# Mutating a minibinder against a bacterial RNase H-like domain protein

The target is a bacterial reverse transcriptase/retrotransposon-derived protein RNase H-like domain-containing protein.

Target sequence: MSIIIDREKYTALMTLIQTSQGYVGSKVQPNGYTLKCSFDTGFACCISRNTRNSNLSVHFENESTDPATHFAILSAIS

Starting binder sequence: MSDEELKKEFEKMADMSPEEFKKAFDELMKKNGKSSEEVLEKAVIAHKHYMDTAEKNKNDPDTLERLKAILKAKLLELMKQAN

The predicted pose of the binder on its target:
């Protein structure tokens, strides 16, 4: 499942992620356009850009390992 | 109302049924001189997500506490957006 956000929401999202408890770090994935933001629970928030517009897509991995962080991110981007 | 007073009200309504929550949040907006169908809809969606996630984690009190705190912060933001 993916959620589309604009650049303004991206800035707010990255601030939230980088200040969240359990944040480990972020890494550009091998495809060159996806940033995977990882947490010590195994949860990840993945943010992908489209080369033709300023919109980004957000999807999650292992949501059940960190439901509070997942819900916090959903609340921030909805 | 102050932020602290609003958070106390949100605490009271967090675990209401979806229909009871919608009515309570709408009444609180009106009490504060506000009316916004868009904000009400966003609050109802946030509350539904909270209820669904809380059910999945009903045996984890620490997670439930964090979920409710996140909901209250979102509802406060929405109340401030309302006209």
């Amino acid at each position: 499942m993916s959620i589309i956000i604009d650049r303004e929401k991206y800035t707010a999202l990255m601030t939230l992620i980088q200040t969240s408890q359990g944040y480990v770090g972020s890494k550009v994935q091998p495809n060159g356009y996806t940033l995977k933001c990882s947490f010590d629970t195994g949860f990840a928030c993945c943010i992908s850009r489209n080369t033709r517009n300023s919109n980004l897509s957000v999807h999650f991995e292992n949501e059940s390992t960190d439901p509070a962080t997942h819900f916090a991110i959903l609340s921030a981007i909805s | 109302m102050s932020d602290e007073e609003l958070k106390k009200e949100f605490e009271k309504m967090a675990d209401m049924s979806p229909e009871e929550f919608k009515k309570a949040f709408d009444e609180l907006m009106k009490k504060n001189g506000k009316s916004s169908e868009e904000v009400l809809e966003k609050a109802v969606i946030a509350h539904k997500h909270y209820m669904d996630t809380a059910e999945k984690n009903k045996n984890d009190p620490d997670t439930l506490e964090r979920l409710k705190a996140i909901l209250k912060a979102k509802l406060l933001e929405l109340m401030k957006q309302a006209n």

Every structure and outcome here is a computed prediction, with no experiment behind it.

The first variant changes binder Asp26 to Glu, and according to the structural model, binding is essentially unaffected. The position lies on helix 2, where neither acidic side chain keeps in contact with the target. The starting design stays in place.

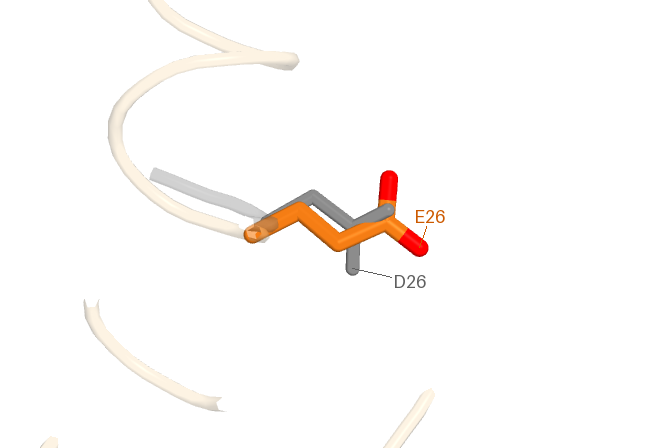
Asp26 to Glu, with the old side chain gray and the new one orange; target residues, blue in close-ups, are too distant to appear. Each close-up shows one of several predicted models, with close polar atoms joined by dashes; the text counts only contacts that most of the models share.

Mutating binder Tyr50 to His is a probable impairment, and a large one. Tyr50, on helix 3, rests against target Phe71, whereas with histidine the binder cannot be placed reliably. The smaller, more polar ring is likely a poor partner for phenylalanine.

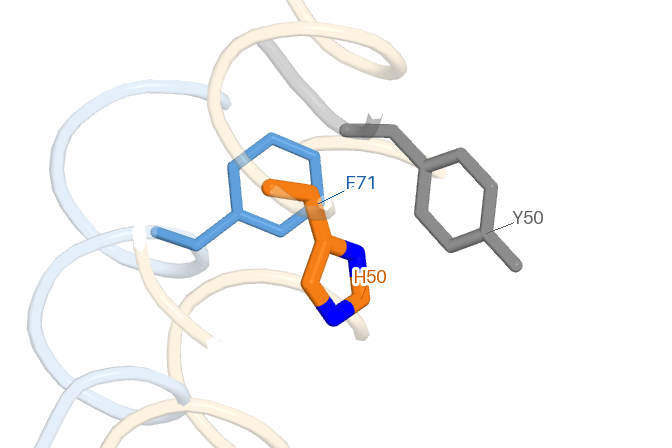
Tyr50 to His beside target Phe71, with the variant overlaid on the earlier pose.

With binder His49 to Phe, Thr53 to Tyr, Thr63 to Glu and Leu67 to Ala, predicted affinity falls far below that of the starting design. Originally His49 touches target Phe71, Leu67 meets target Ala68 and Phe71, and Thr63 lies against target Pro67, which Thr53 only grazes. The variant has no dependable binding position. Crowding by the new rings or loss of the leucine could be responsible, but the effects cannot be separated.

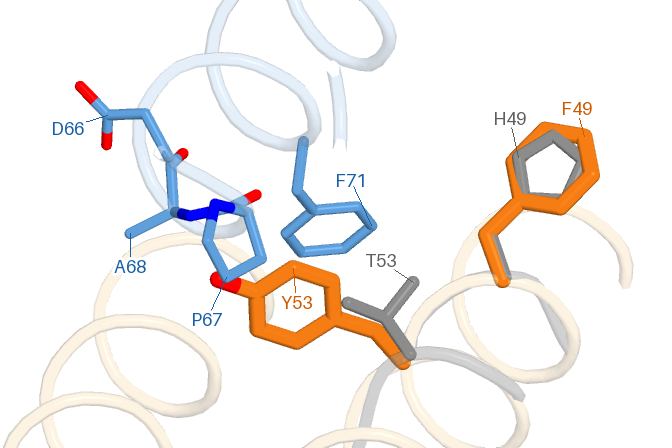
His49 to Phe and Thr53 to Tyr, overlaid on the earlier pose, with target Asp66, Pro67, Ala68 and Phe71.

The next variant combines binder His49 to Asn, Tyr50 to His, Leu71 to Met and Lys74 to Asn, and its modelled binding is far weaker than the starting design's. His49, Tyr50 and, marginally, Leu71 had touched target Phe71, while Lys74 had hydrogen-bonded to the backbone of target Ser75. No convincing complex emerges. Tyr50 to His is damaging alone, so this says little about the other mutations.

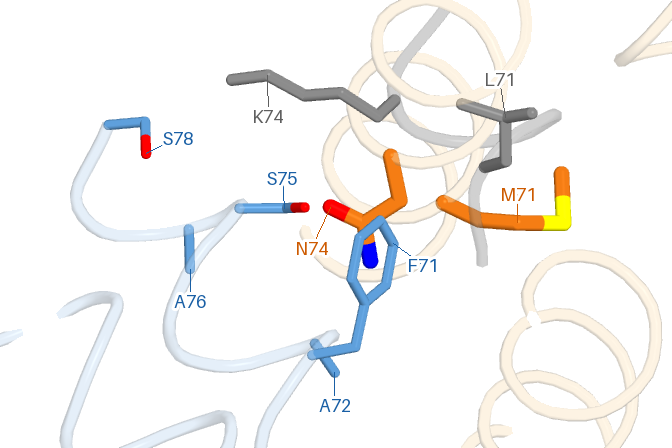
Lys74 to Asn and Leu71 to Met, with target Phe71, Ala72, Ser75, Ala76 and Ser78.

In the prediction, binder His49 to Gln appears to boost binding. Histidine at this helix 3 position touches only target Phe71, while glutamine keeps that contact and also reaches target Leu74. Its flexible chain probably lies across this nonpolar surface more easily than a rigid ring can. This variant becomes the best design so far.

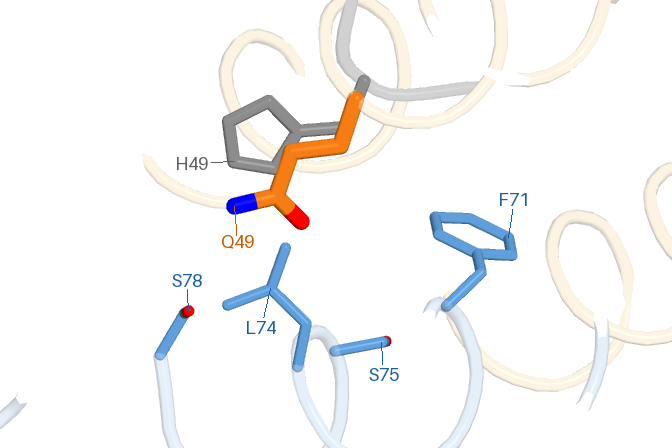
His49 to Gln, with target Phe71, Leu74, Ser75 and Ser78.

According to the model, combining binder Lys7 to Glu, Glu11 to Asp, Ala46 to Ile and Gln49 to Glu increases binding further. Positions 7 and 11, on helix 1, make no lasting target contact, and Glu49 touches the same residues as the glutamine did. The visible difference is on helix 3, where Ala46 hardly reached target Phe71 and Ile46 settles against target Phe71 and Ser75. That added nonpolar bulk is a plausible cause, though it is not tested alone. All four mutations are carried forward.

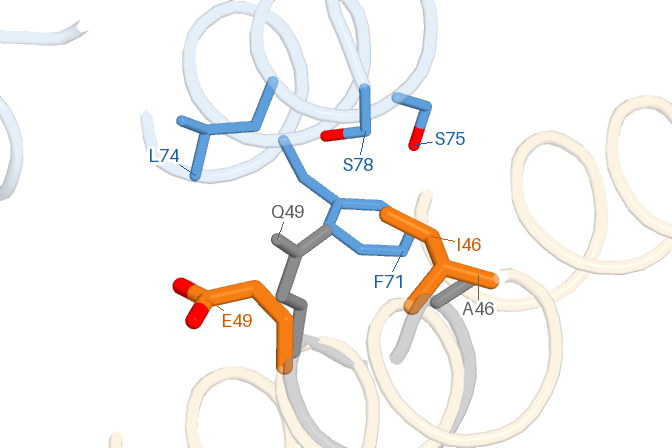
Gln49 to Glu and Ala46 to Ile, with target Phe71, Leu74, Ser75 and Ser78.

Changing binder Lys8 to Ala is probably a wash. Neither residue at this helix 1 position engages the target, so trimming the side chain has little to act on. The mutation is not kept.

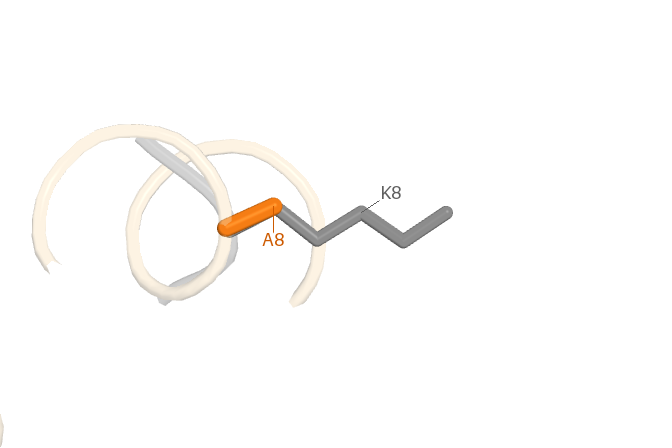
Lys8 to Ala, with no target residue near enough to be drawn.

With binder Thr53 to Ile, predicted affinity improves over the best design so far. Threonine on helix 3 only skimmed target Pro67, but isoleucine presses on target Pro67 and Phe71. Trading a hydroxyl for a larger hydrocarbon group seems to suit these nonpolar rings. Elsewhere, binder Glu49 gains a hydrogen bond to target Ser78, and binder Leu67 loses touch with target Ala68. Ile53 is carried forward.

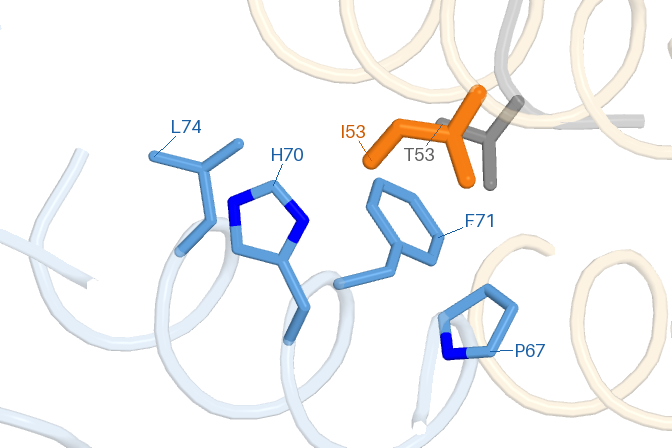
Thr53 to Ile, with target Pro67, His70, Phe71 and Leu74.

Next comes binder Leu67 to Ala on its own, and its computed binding is much weaker than that of the best design so far. Alanine on helix 4 still touches target Phe71, but binder Glu49 loses target Leu74 and Ser78, and binder Lys74 comes away from target Ser75. The leucine's bulk may both cover the ring and seat the helices at a suitable angle.

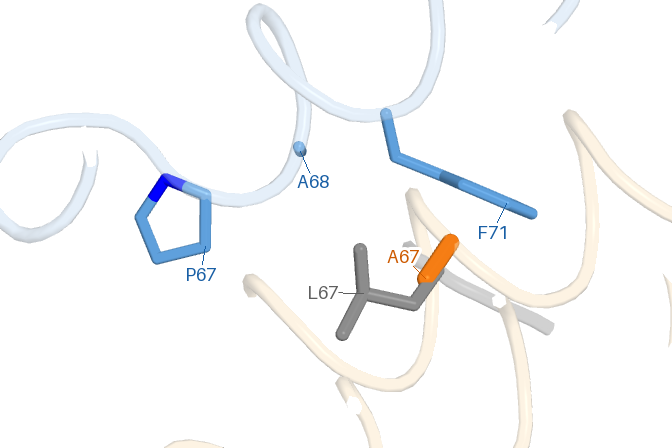
Leu67 to Ala, with target Pro67, Ala68 and Phe71.

Together, binder Ile46 to Ala, Glu49 to Gln, Leu67 to Ala and Leu71 to Phe appear to compromise modelled binding severely. Positions 49, 67 and 71 still meet target Phe71, but Ala46 scarcely reaches it. Binder Ile70 also loses target Ala68, and binder Lys74 loses target Ser75. Leu67 to Ala could account for the drop by itself, and the new phenylalanine does not rescue this combination.

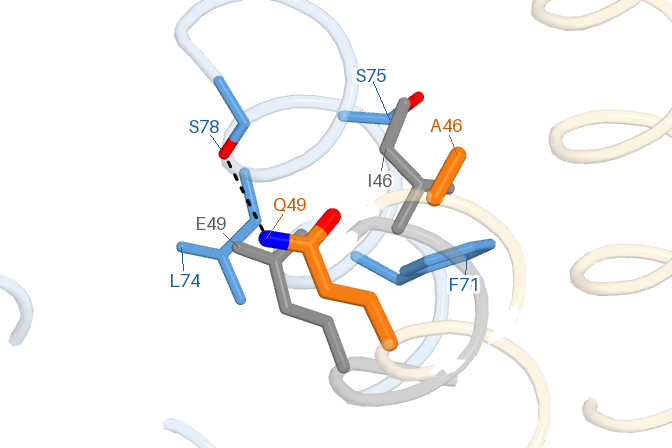
Glu49 to Gln and Ile46 to Ala, with target Phe71, Leu74, Ser75 and Ser78.

The structural model has binder Asn57 to Leu greatly decreasing binding. Either side chain on helix 3 touches target Pro67. With leucine, however, binder Glu49 loses target Leu74 and its hydrogen bond to target Ser78, while binder Lys74 bonds to that serine's backbone. These shifts do not explain so large a drop, but extra hydrophobicity near the proline is evidently not always favored.

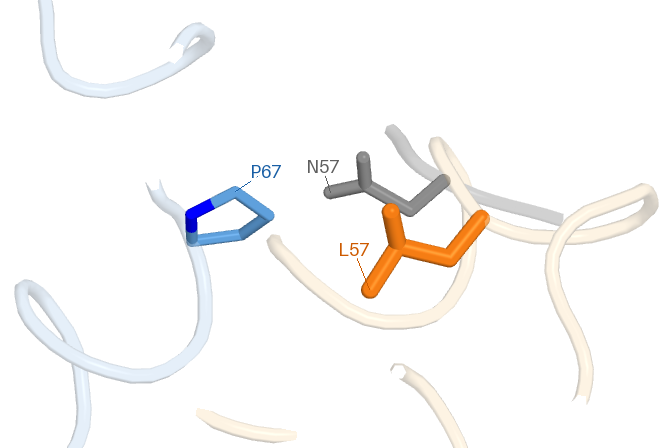
Asn57 to Leu beside target Pro67.

Swapping binder Lys74 to Tyr is a probable impairment. Tyrosine on helix 4 keeps the contact with target Ser75, but binder Glu49 parts from target Phe71, Leu74 and Ser78. A stiff ring may be harder to accommodate here than a flexible lysine, nudging the binder out of position.

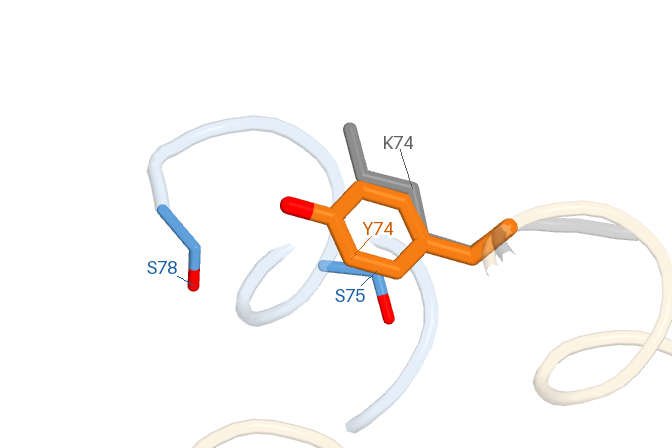
Lys74 to Tyr, with target Ser75 and Ser78.

With binder Glu49 to Met, predicted affinity is about retained, and the design keeps Glu49. Methionine covers target Phe71 and Leu74 as glutamate does, but makes no hydrogen bond to target Ser78. This suggests that a long, flexible side chain matters more here than the charge or that bond.

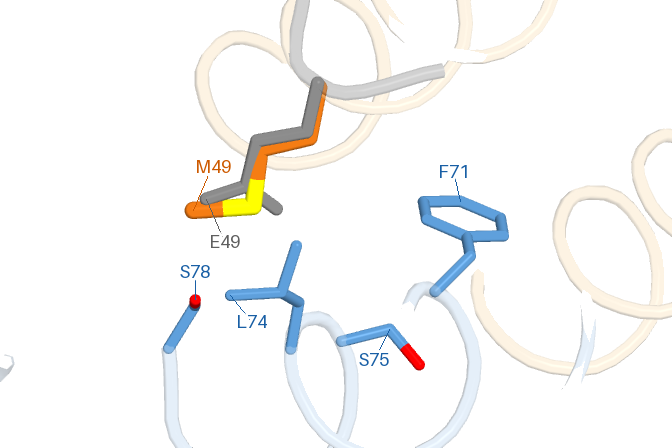
Glu49 to Met, with target Phe71, Leu74, Ser75 and Ser78.

For binder Leu71 to Ile, expected binding is on par with the best design so far, which stays unchanged. Both isomers lean on target Phe71 from helix 4. Binder Lys74 gains a hydrogen bond to the backbone of target Ser78, while binder Glu49 loses its target contacts. Since that loss carries no net cost here, it may not be the whole explanation for Lys74 to Tyr.

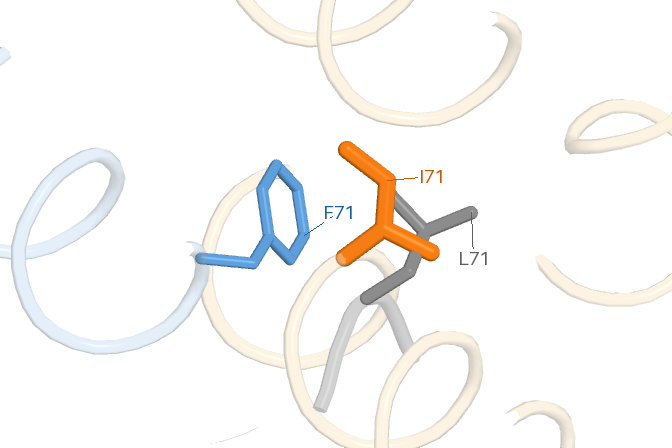
Leu71 to Ile beside target Phe71.

In the prediction, binder Leu67 to Phe appears to compromise binding badly. Leucine sat against target Phe71, and with the larger ring the binder finds no reliable placement. Alanine also fares poorly here, so the position seems to need a particular size and shape as well as nonpolar character.

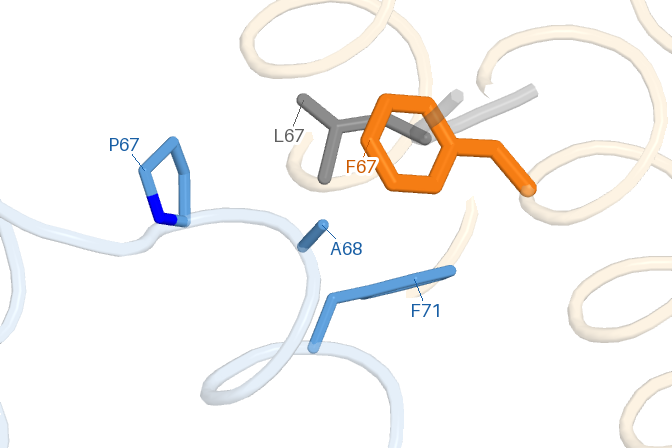
Leu67 to Phe, overlaid on the earlier pose, with target Pro67, Ala68 and Phe71.

According to the model, binder Thr63 to Asp, Ile70 to Leu, Leu71 to Met and Lys74 to Asp together decrease binding sharply. These helix 4 positions had covered the target helix from Pro67 to Ser75, but the binder now docks differently. Asp63 forms a salt bridge with target Lys27, Asp74 pairs with target Arg7 and Arg49, Leu70 meets target Val28 and Arg49, and Met71 has no steady partner. The new charge pairs apparently cannot replace the original nonpolar fit.

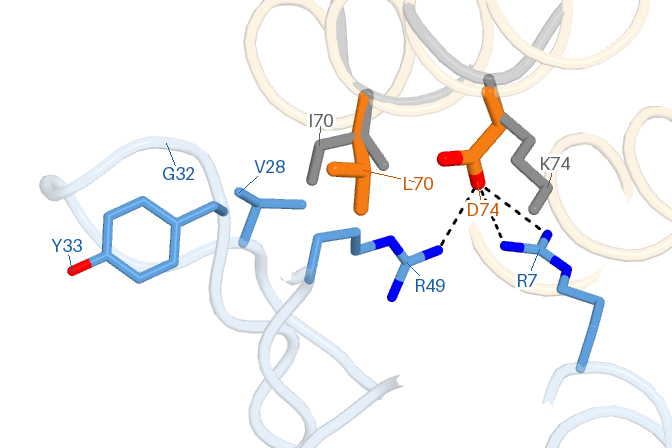
Ile70 to Leu and Lys74 to Asp, with the old binder overlaid on the new pose near target Arg7, Val28 and Arg49.

The combination of binder Ile46 to Thr, Glu49 to Ala, Ile53 to Val and Leu67 to Ile is a probable major impairment. Thr46 only brushes the target, Ala49 no longer reaches target Leu74, and Val53 leaves target Phe71 and just grazes target Pro67. Ile67 keeps target Phe71 and adds target Ala68. Shortening several helix 3 side chains likely leaves the interface underfilled, though no single mutation can be blamed.

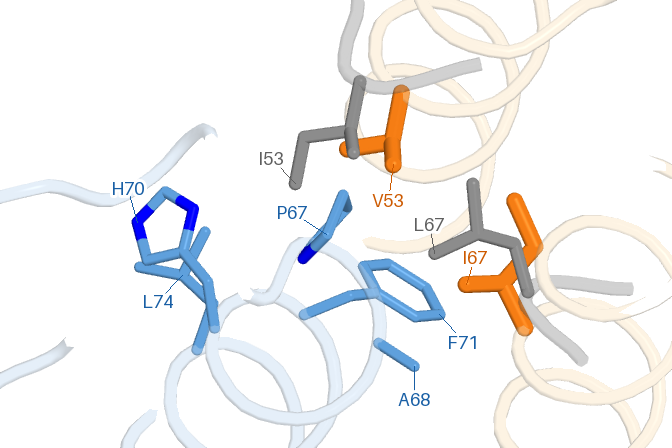
Leu67 to Ile and Ile53 to Val, with target Pro67, Ala68, His70, Phe71 and Leu74.

With binder Ile70 to Trp, predicted affinity is greatly diminished. Isoleucine on helix 4 nestles against target Ala68, Phe71 and Ala72, while the tryptophan variant yields no trustworthy complex. The small alanines presumably let the helices approach closely, leaving no room for a bulky indole ring.

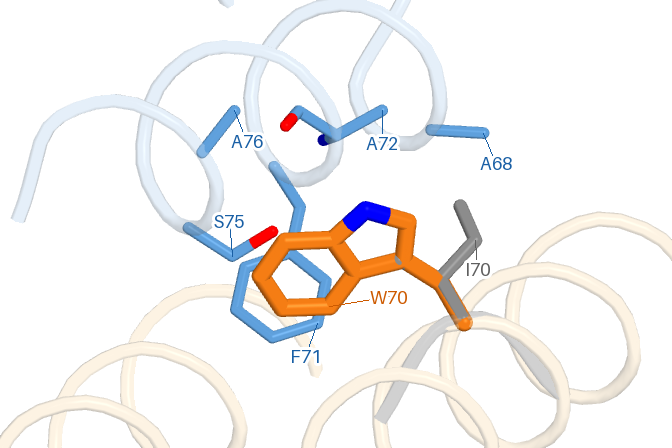
Ile70 to Trp, overlaid on the earlier pose, with target Ala68, Phe71, Ala72, Ser75 and Ala76.

Another variant carries binder Glu49 to Asp, Ile53 to Gln, Leu71 to Glu and Lys74 to Leu, and its computed binding is far weaker than that of the best design so far. Positions 49, 53 and 71 had bordered target Phe71, and Lys74 had touched target Ser75. The model now settles on no clear arrangement. Burying more polar groups beside the ring is probably costly, although the mutations are not tested separately.

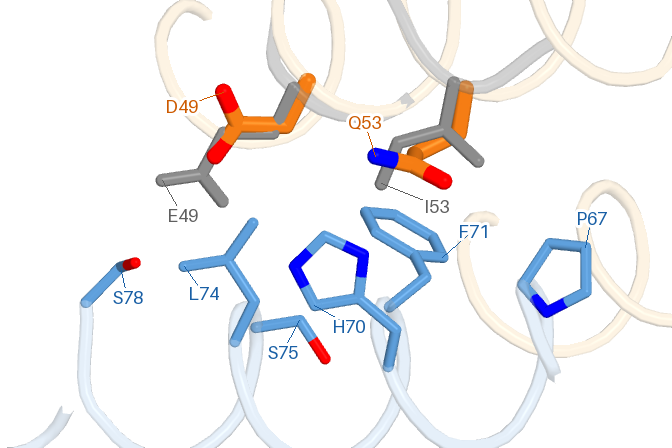
Glu49 to Asp and Ile53 to Gln, overlaid on the earlier pose, near target Pro67, Phe71, Leu74 and Ser78.

The best design overall is the one completed by Thr53 to Ile, and it is predicted to bind far better than the start. It also carries binder Lys7 to Glu, Glu11 to Asp, Ala46 to Ile and His49 to Glu, the last by way of glutamine.

Final binder sequence: MSDEELEKEFDKMADMSPEEFKKAFDELMKKNGKSSEEVLEKAVIIHKEYMDIAEKNKNDPDTLERLKAILKAKLLELMKQAN

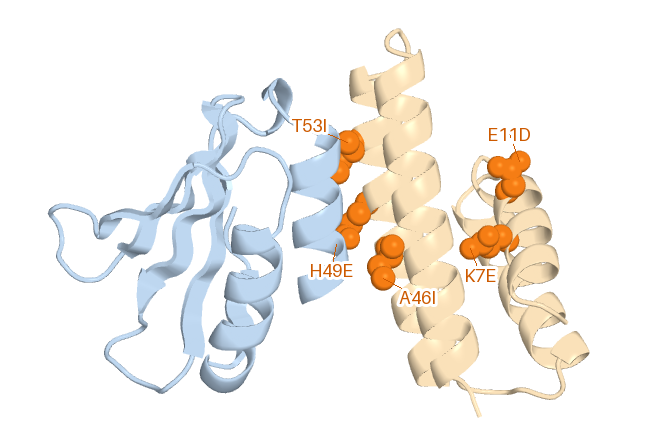
The final complex, with the target pale blue, the binder pale orange and side chains that differ from the start as orange spheres.

The predictions favor a binder that surrounds target Phe71 with closely fitted, mostly nonpolar side chains. Helix 3 supplies Ile46, Tyr50 and Ile53, and helix 4 supplies Leu67, Ile70 and Leu71, where isoleucine serves about equally well. Binder position 49 does best with a long, flexible residue able to reach target Leu74, such as Gln, Glu or Met. Around this core, binder Asn57 and Thr63 meet target Pro67, binder Arg66 meets target Ala68, and binder Lys74 meets target Ser75.

On the binder, the predictions disfavor histidine at 50, leucine at 57, alanine at 67, and the aromatic rings tried at 67, 70 and 74. They also disfavor combinations that shrink the core side chains, make them more polar or add acids to the contact face of helix 4. Single mutations away from the interface make little difference. The modelled gains come with side chains that reach a little further across the target helix while the existing fit around its phenylalanine is preserved.